Designing a minibinder against a CdiA-CT RNase A domain

How can a small helical protein cover greasy side chains while also satisfying the charged and polar groups among them? That is the problem posed by this site on a bacterial CdiA-CT RNase A domain-containing protein from Sphingomonadales, where arginines border an exposed hydrophobic surface of strands and loops. All structures and binding outcomes here are computer predictions, not measurements.

Target sequence: MPYTPFTLDEVRRIFVQSEQGTGHAGARHVDITNAAMWDRMQGSRGSRAVAAITSFVKFDDQLGAALELLNSPANDAALEQFRCEHKPGRPYFAIQHRLAAPVQMRYAIGGGTRTFPCTLVRLILEKKYGRPRNMHVVTFFGEFG

Starting binder, 63 residues: DEDQADLLEQAFLGRSLYRAFMERGNERAFEIFREMSEFEKDPFLRREFKRLLEEMERERRRR

Co-folded model of the target and the binder:
């Protein structure tokens, strides 16, 4: 059975609750400054250096993309697998989704930042009982392609 | 945990660039991937990215 359709308010609660825990979707992939992107790429205190990073321009853009992913019939089988089979403590659960319309996405690589019209996003989940839909969002970010 | 998530994100980003070039001929994706592979510091990802870059370079020469 497919999931009952998500509402925007429910997705917001999931993302906010996840960020209050160990989730990084907001801190790493929404409206991050050029300086913060640079710090992530340099391996600032306590953080591993990364070669590239993408960021949504606004949190509402991130939520809208997540709502589209979670309500898309194309992802029903993956979401059913998450609901019925995925367990706490298992490896991360990943869903890639092609957006119907591009969203503006910032990215950094090397010493510069740029934007591109992004249509591909990836949601990384863990099972966490007691949360809406038992969902913990580890991260959610734009991909190239 | 956080390091594992970062490695996973980098792997997905690199793979998406590889596919954009190999499947769609996106030359900009090639340039971005080459730059990404130069800056990647994790030894396992660097090895994989170097392998993918060699594939992309061969494909570019064929075109």
């Amino acid at each position: 059975m497919p999931y009952t359709p998500f509402t925007l308010d429910e997705v917001r609660r999931i993302f906010v609750q996840s960020e209050q825990g160990t989730g990084h979707a907001g801190a790493r992939h929404v409206d991050i400054t050029n300086a913060a992107m640079w710090d992530r790429m340099q391996g600032s205190r306590g953080s591993r250096a990364v070669a590239a990073i993408t960021s949504f321009v606004k949190f509402d853009d991130q939520l809208g993309a997540a709502l589209e992913l979670l309500n898309s019939p194309a992802n029903d089988a993956a979401l059913e697998q998450f609901r019925c089979e995925h367990k706490p403590g298992r490896p991360y659960f990943a869903i890639q989704h092609r957006l119907a319309a591009p969203v503006q996405m910032r990215y950094a690589i090397g010493g510069g930042t740029r934007t591109f019209p992004c249509t591909l996003v990836r949601l990384i989940l863990e099972k966490k009982y007691g949360r809406p839909r038992n969902m913990h969002v580890v991260t959610f970010f734009g991909e190239f392609g | 945990d956080e390091d594992q998530a970062d490695l996973l994100e980098q792997a997905f980003l690199g793979r998406s660039l590889y596919r954009a070039f190999m499947e769609r001929g996106n030359e900009r994706a090639f340039e971005i991937f080459r730059e990404m592979s130069e800056f990647e510091k994790d030894p396992f990802l660097r090895r994989e990215f170097k392998r993918l870059l060699e594939e992309m370079e061969r494909e570019r020469r064929r075109r």

The binder's first helix lies across the target's strands, with its second helix alongside. Binder E2 and D6 form salt bridges with target R28, and D6 also pairs with target R40. Each step mutates the parent sequence, meaning the best binder so far, and is compared with it.

1. What do S16P, R28Y and I32Y do to predicted affinity? They lower it sharply, leaving no reliable model of the complex. In the parent sequence, binder S16 hydrogen-bonds to the backbone of target F144. On the second helix, binder I32 rests against target Y107, and binder R28 sits near the like charge of target R114. Proline removes the serine hydroxyl and tends to kink a helix, so it is a plausible cause, although the tyrosines may contribute.

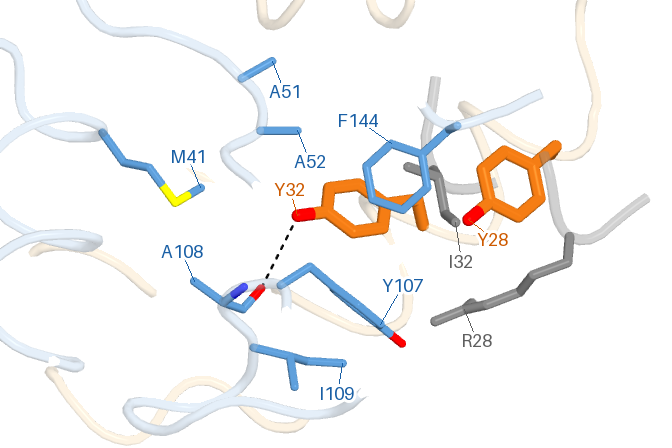
Binder I32Y and R28Y near target Y107, I109 and F144, with old side chains gray, new ones orange and target residues blue. Here and below, any dashes link polar atoms that lie close in one sampled model; the text follows the consensus of the predictions, so the two can differ.

2. Does the Q10M, L13H, A20Y variant outperform the parent sequence in predicted binding? No, it underperforms badly and cannot be placed with confidence. Binder Q10 hydrogen-bonds to the backbone of target A51 and A52, which methionine's side chain cannot replicate. Binder L13 lies among target A52, F141, E143 and F144, a largely nonpolar setting that may suit histidine poorly. Binder A20 only grazes target G145. Any of these first-helix changes could be responsible.

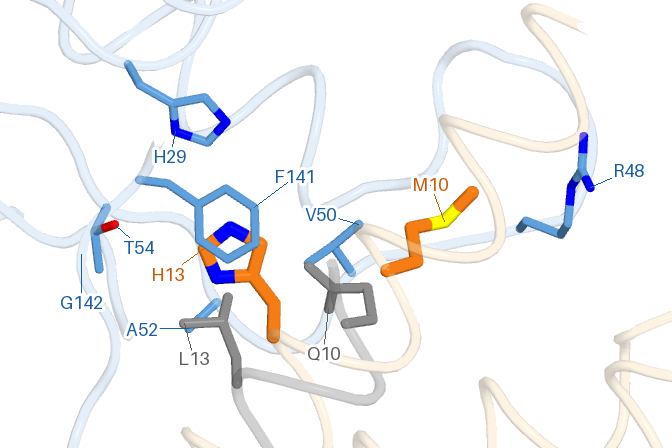
Binder L13H and Q10M with target V50, A52, T54 and F141.

3. Does predicted binding rise after R34K? No, it stays about flat. Neither arginine nor lysine at this second-helix position keeps up a contact with the target, and the positive charge is preserved. The parent sequence stays.

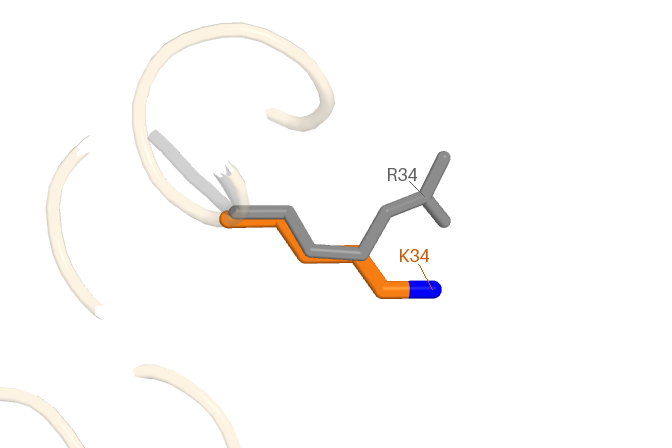
Binder R34K, with no target residue near enough to draw.

4. Is binding expected to get worse or better with E23R, F39G and R46V? Much worse, most likely, and the binding mode becomes uncertain. Binder E23 and R46 have no lasting target contacts, whereas F39, on the second helix, covers target A51 and G110. Such small residues leave room for a ring to approach the backbone. Glycine removes that ring and loosens the helix, making F39G the likeliest cause, though the other mutations could disturb the fold.

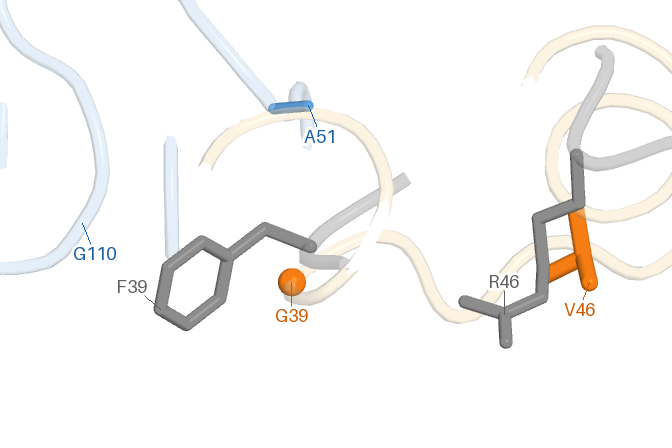
Binder F39G and R46V, overlaid on the parent sequence's pose, with target A51 and G110.

5. Would swapping the parent sequence for the G14A, R24G, D42F variant improve predicted binding? No, it is a lateral change and is not kept. Binder position 14 stays out of contact. Removing binder R24 ends both its hydrogen bond to the backbone of target G145 and its closeness to positively charged target R98. In the loop after the second helix, F42 leans on target R48 where D42 formed a salt bridge. Gains and losses may cancel.

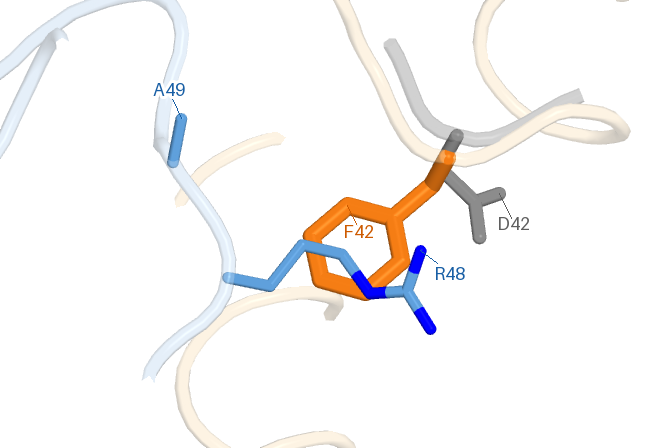
Binder D42F beside target R48 and A49.

6. Is the E2V, L17D, I32L variant predicted to improve on the parent sequence? No, it is a large step backward, with no dependable bound arrangement. Valine cannot maintain binder E2's salt bridge to target R28. L17D puts a carboxylate where the first helix meets target F144, and burying charge against a ring is usually costly. I32L, next to target Y107, is chemically the mildest change, but the effects are not separated.

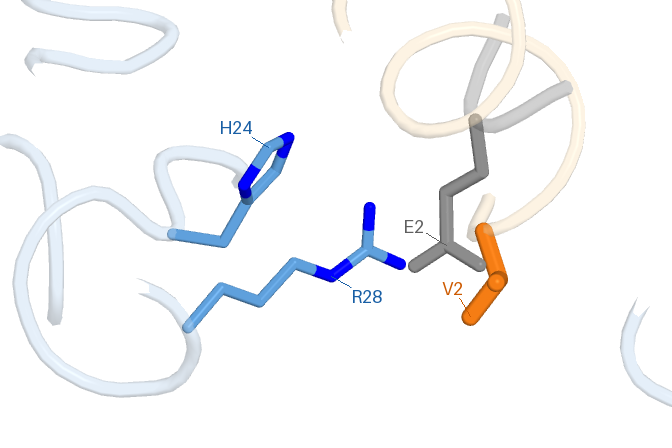
Binder E2V near target H24 and R28.

7. What do E9L, Q10L and F12R do to modelled affinity? They reduce it greatly, and the model finds no convincing fit. All three sit in the middle of the first helix's binding face. Binder E9 hydrogen-bonds to target H29 and T139, and Q10 to the target backbone, neither of which a leucine side chain can do. Binder F12 covers target A94, R122, I124 and F141, so arginine would bring positive charge beside R122. Each change has a plausible cost.

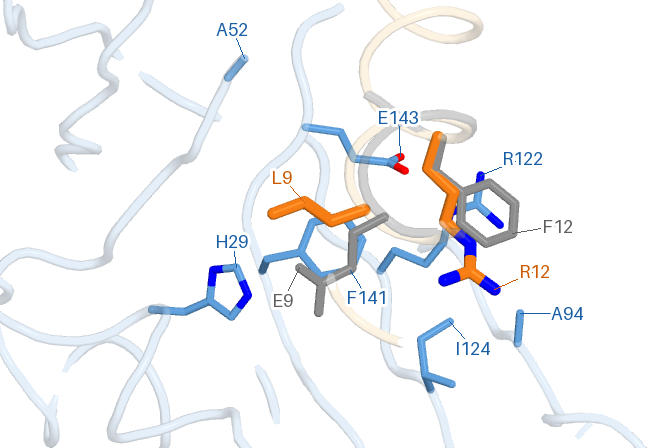
Binder E9L and F12R, overlaid on the parent sequence's pose, with target H29, R122, I124 and F141.

8. Does the L17M variant outperform the parent sequence in computed binding? Yes, it does, and it becomes the new parent sequence. Methionine contacts target F144, as leucine did. Binder I32 now reaches F144 too and A20 settles against target G145, while binder L7 loses target R48 and L13 loses target F141. With only one mutation, the credit is clear. The longer, flexible side chain probably lets both helices fit better around the F144 ring.

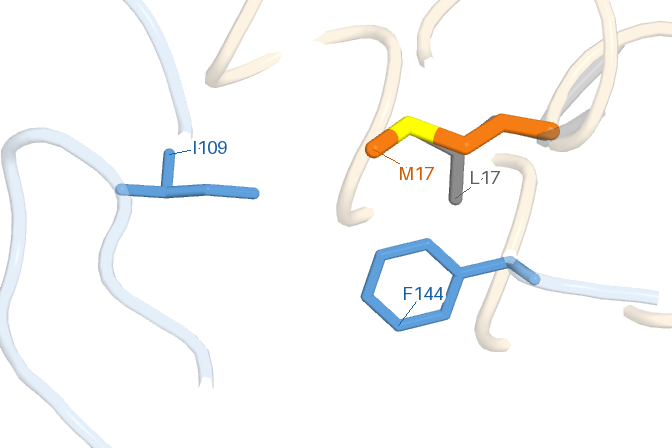
Binder L17M with target I109 and F144.

9. Does predicted binding rise after A5V, L8M and F12Y? Yes, it rises, and all three first-helix mutations carry forward. Binder A5 only brushes target H24 and Y92, whereas V5 sits against target Y92 and V138. M8 keeps leucine's contacts with target Y92 and I124. Y12 stays on target R122, I124 and F141 but loses A94, and binder E2 gains contact with target H24. Valine filling spare space is an attractive explanation, though this step does not isolate it.

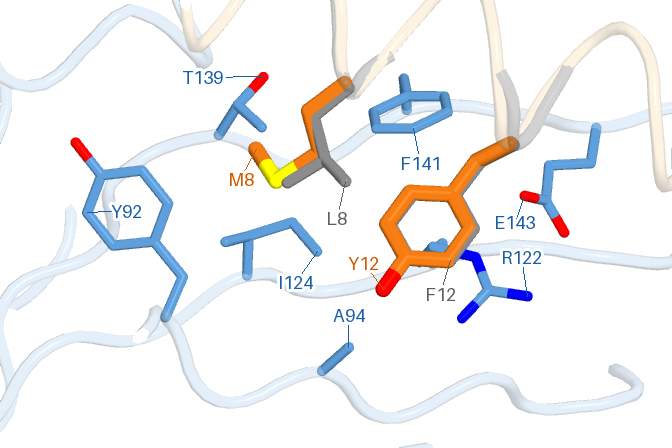
Binder F12Y and L8M with target Y92, R122, I124 and F141.

10. With S16F, I32L and M36W, is binding predicted to get worse or better? Far worse, most likely, with no trustworthy placement on the target. Binder S16 fits against target E143 and bonds to the backbone of F144, while binder M36 meets target A51 and A52. Large rings may crowd both spots, and phenylalanine also lacks serine's hydroxyl. I32L reshapes a side chain touching target Y107, I109 and F144, and its share is unknown.

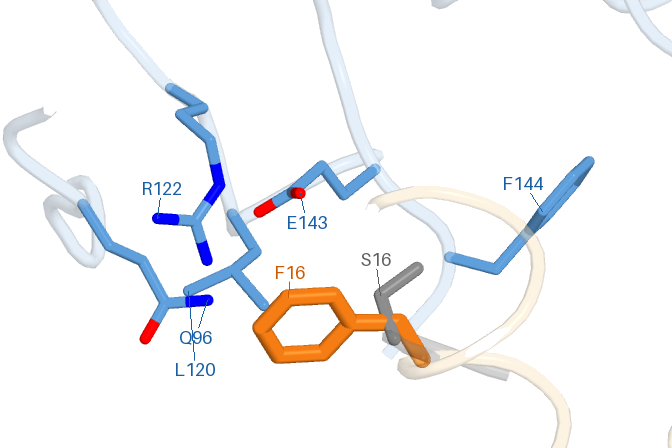
Binder S16F with target R122, E143 and F144.

11. Would adopting E9Y, Y12W and R28M improve the modelled interaction? No, it is a major setback. Y9 makes new hydrogen bonds to target T54 but gives up glutamate's bonds to target H29 and T139. W12 touches the same residues as tyrosine. Binder R28, hydrogen-bonded to target Y107 in this parent sequence, loses that contact as methionine. Binder M8 also parts from target I124, and E2 from target H24. The larger rings may displace the first helix, at a cost that the new bonds do not repay.

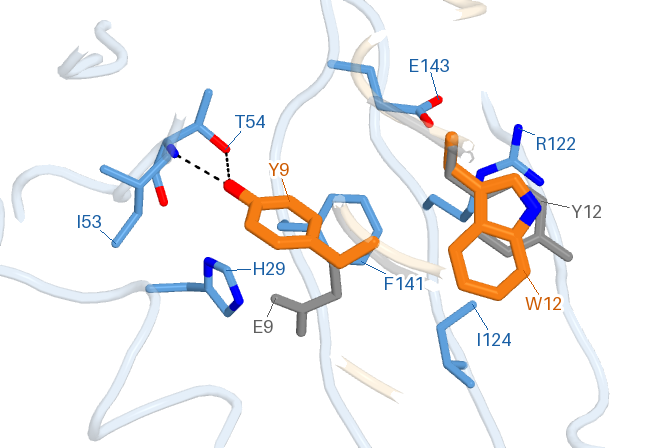
Binder E9Y and Y12W with target H29, T54, R122 and F141.

12. Are Q10L, A20G and R24L predicted to be an improvement? No, they are a long step backward, and the bound structure is left in doubt. Leucine again removes binder Q10's hydrogen bonds to the backbone of target A51 and A52. Glycine takes away the methyl group resting on target G145 and may weaken the first helix. Any relief from removing binder R24's charge near target R98 is not enough. Repeated losses implicate Q10, although it is never mutated alone.

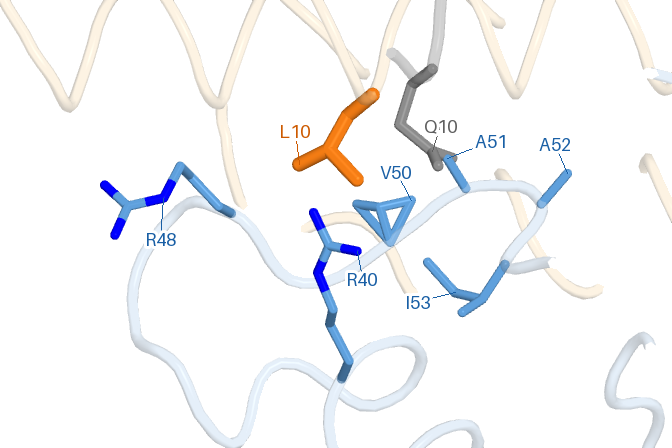
Binder Q10L with target V50, A51 and A52.

13. What do D3E, Y12F and E35L do to expected affinity? They leave it about unchanged, so the parent sequence stands. E3 has a weaker touch on target R48 than D3 had. F12 regains target A94 while holding R122, I124 and F141, and L35 contacts target I109 as glutamate did. Unless effects cancel, the tyrosine hydroxyl at binder position 12 adds little.

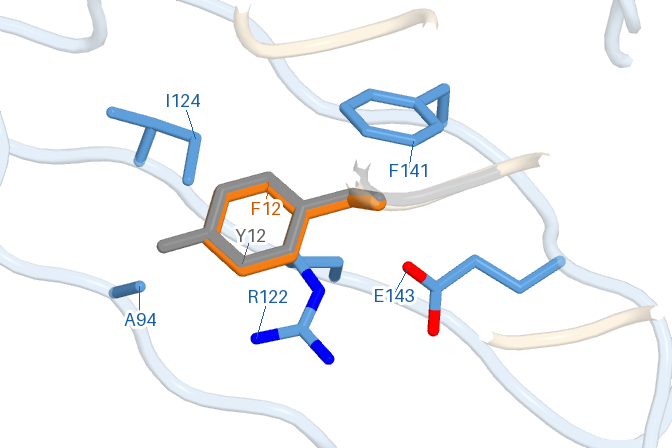
Binder Y12F with target A94, R122, I124 and F141.

14. Does the V5A, R24G, D42F variant outperform the parent sequence in predicted binding? No, it underperforms. Alanine gives up target Y92 and V138, while binder E2 loses target H24 and E9 loses target T139. G24 has no steady partner, and F42 drops the salt bridge to target R48 without replacing it. R24G and D42F were part of a neutral combination in step 5, so suspicion falls on V5A, although the parent sequence has since changed.

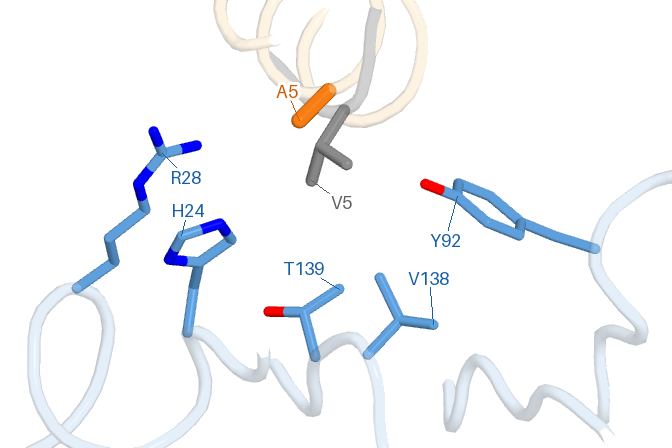
Binder V5A with target H24, Y92, V138 and T139.

15. Does computed binding rise after E40A? No, it stays roughly level, and the mutation is not kept. In the binder's loop, alanine only skims target A51, which glutamate lay against, while binder D42 adds close contact with target R48. The glutamate appears dispensable.

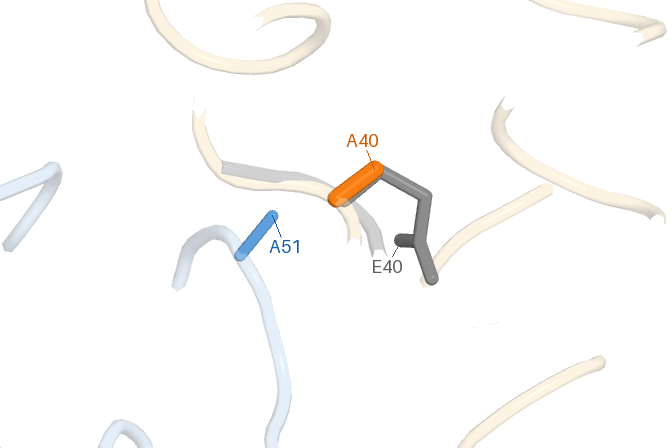
Binder E40A beside target A51.

16. Is predicted binding worse or better with A20D, I32L and K41R? Better, most likely, and all three are kept. L32 leaves target Y107, retains I109 and F144, and gains R114 and F116. In the loop, R41 reaches target A49, where lysine had no regular partner. D20 only lightly touches target F144 and G145, and binder M36 loses target A51. The repositioned leucine and longer arginine may both help, but neither is isolated. This result suggests that the partners of I32L caused the losses in steps 6 and 10.

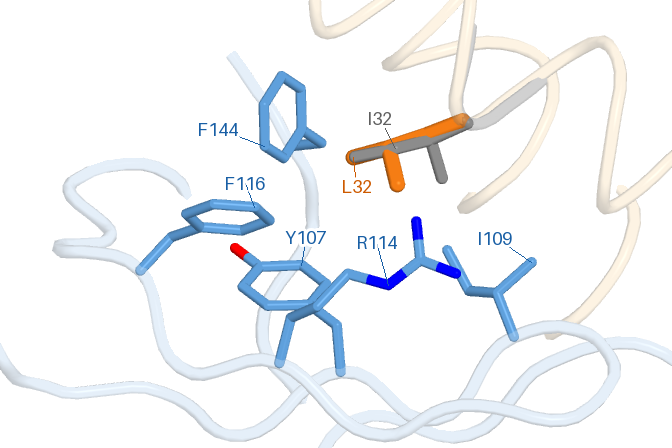
Binder I32L with target Y107, I109, R114, F116 and F144.

The best design comes from step 16 and carries A5V, L8M, F12Y, L17M, A20D, I32L and K41R. It is predicted to bind far better than the starting binder, with a confidently modelled interface.

Final binder: DEDQVDLMEQAYLGRSMYRDFMERGNERAFELFREMSEFERDPFLRREFKRLLEEMERERRRR

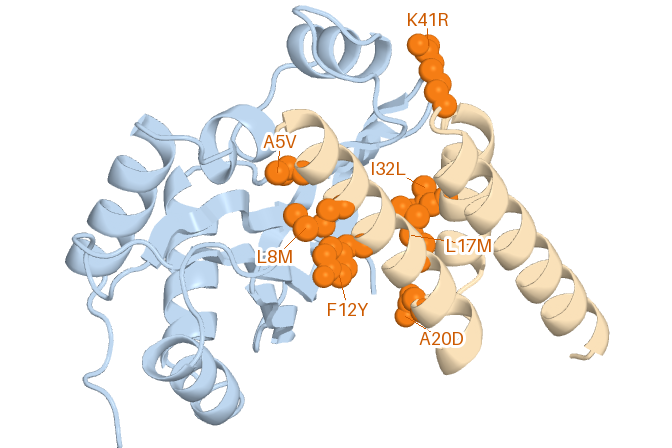
The whole final complex, with the target pale blue, the binder pale orange and side chains that differ from the start as orange spheres.

What does this target want from a binder? The predictions favor a first helix with well-fitted nonpolar side chains: valine at 5 against target Y92 and V138, methionine at 8 over target Y92 and I124, tyrosine or phenylalanine at 12 over target R122, I124 and F141, and leucine at 13 beside target A52. Target F144 is best enclosed by binder M17 and L32, and the preference for M17 is the only gain traced to a single mutation. Binder F39 supplies a ring over target A51 and G110.

The predictions also favor keeping the polar partners. Binder E9 serves target H29 and T139, Q10 and S16 bond to the target backbone, and E2 and D6 meet the target's arginines. Binder positions 34 and 40 tolerate the changes tried. The changes to avoid, on evidence from combined mutations, are charge at 12 or 17, proline at 16, glycine at 39, large rings at 9, 16 or 36, and nonpolar replacements for E9 or Q10.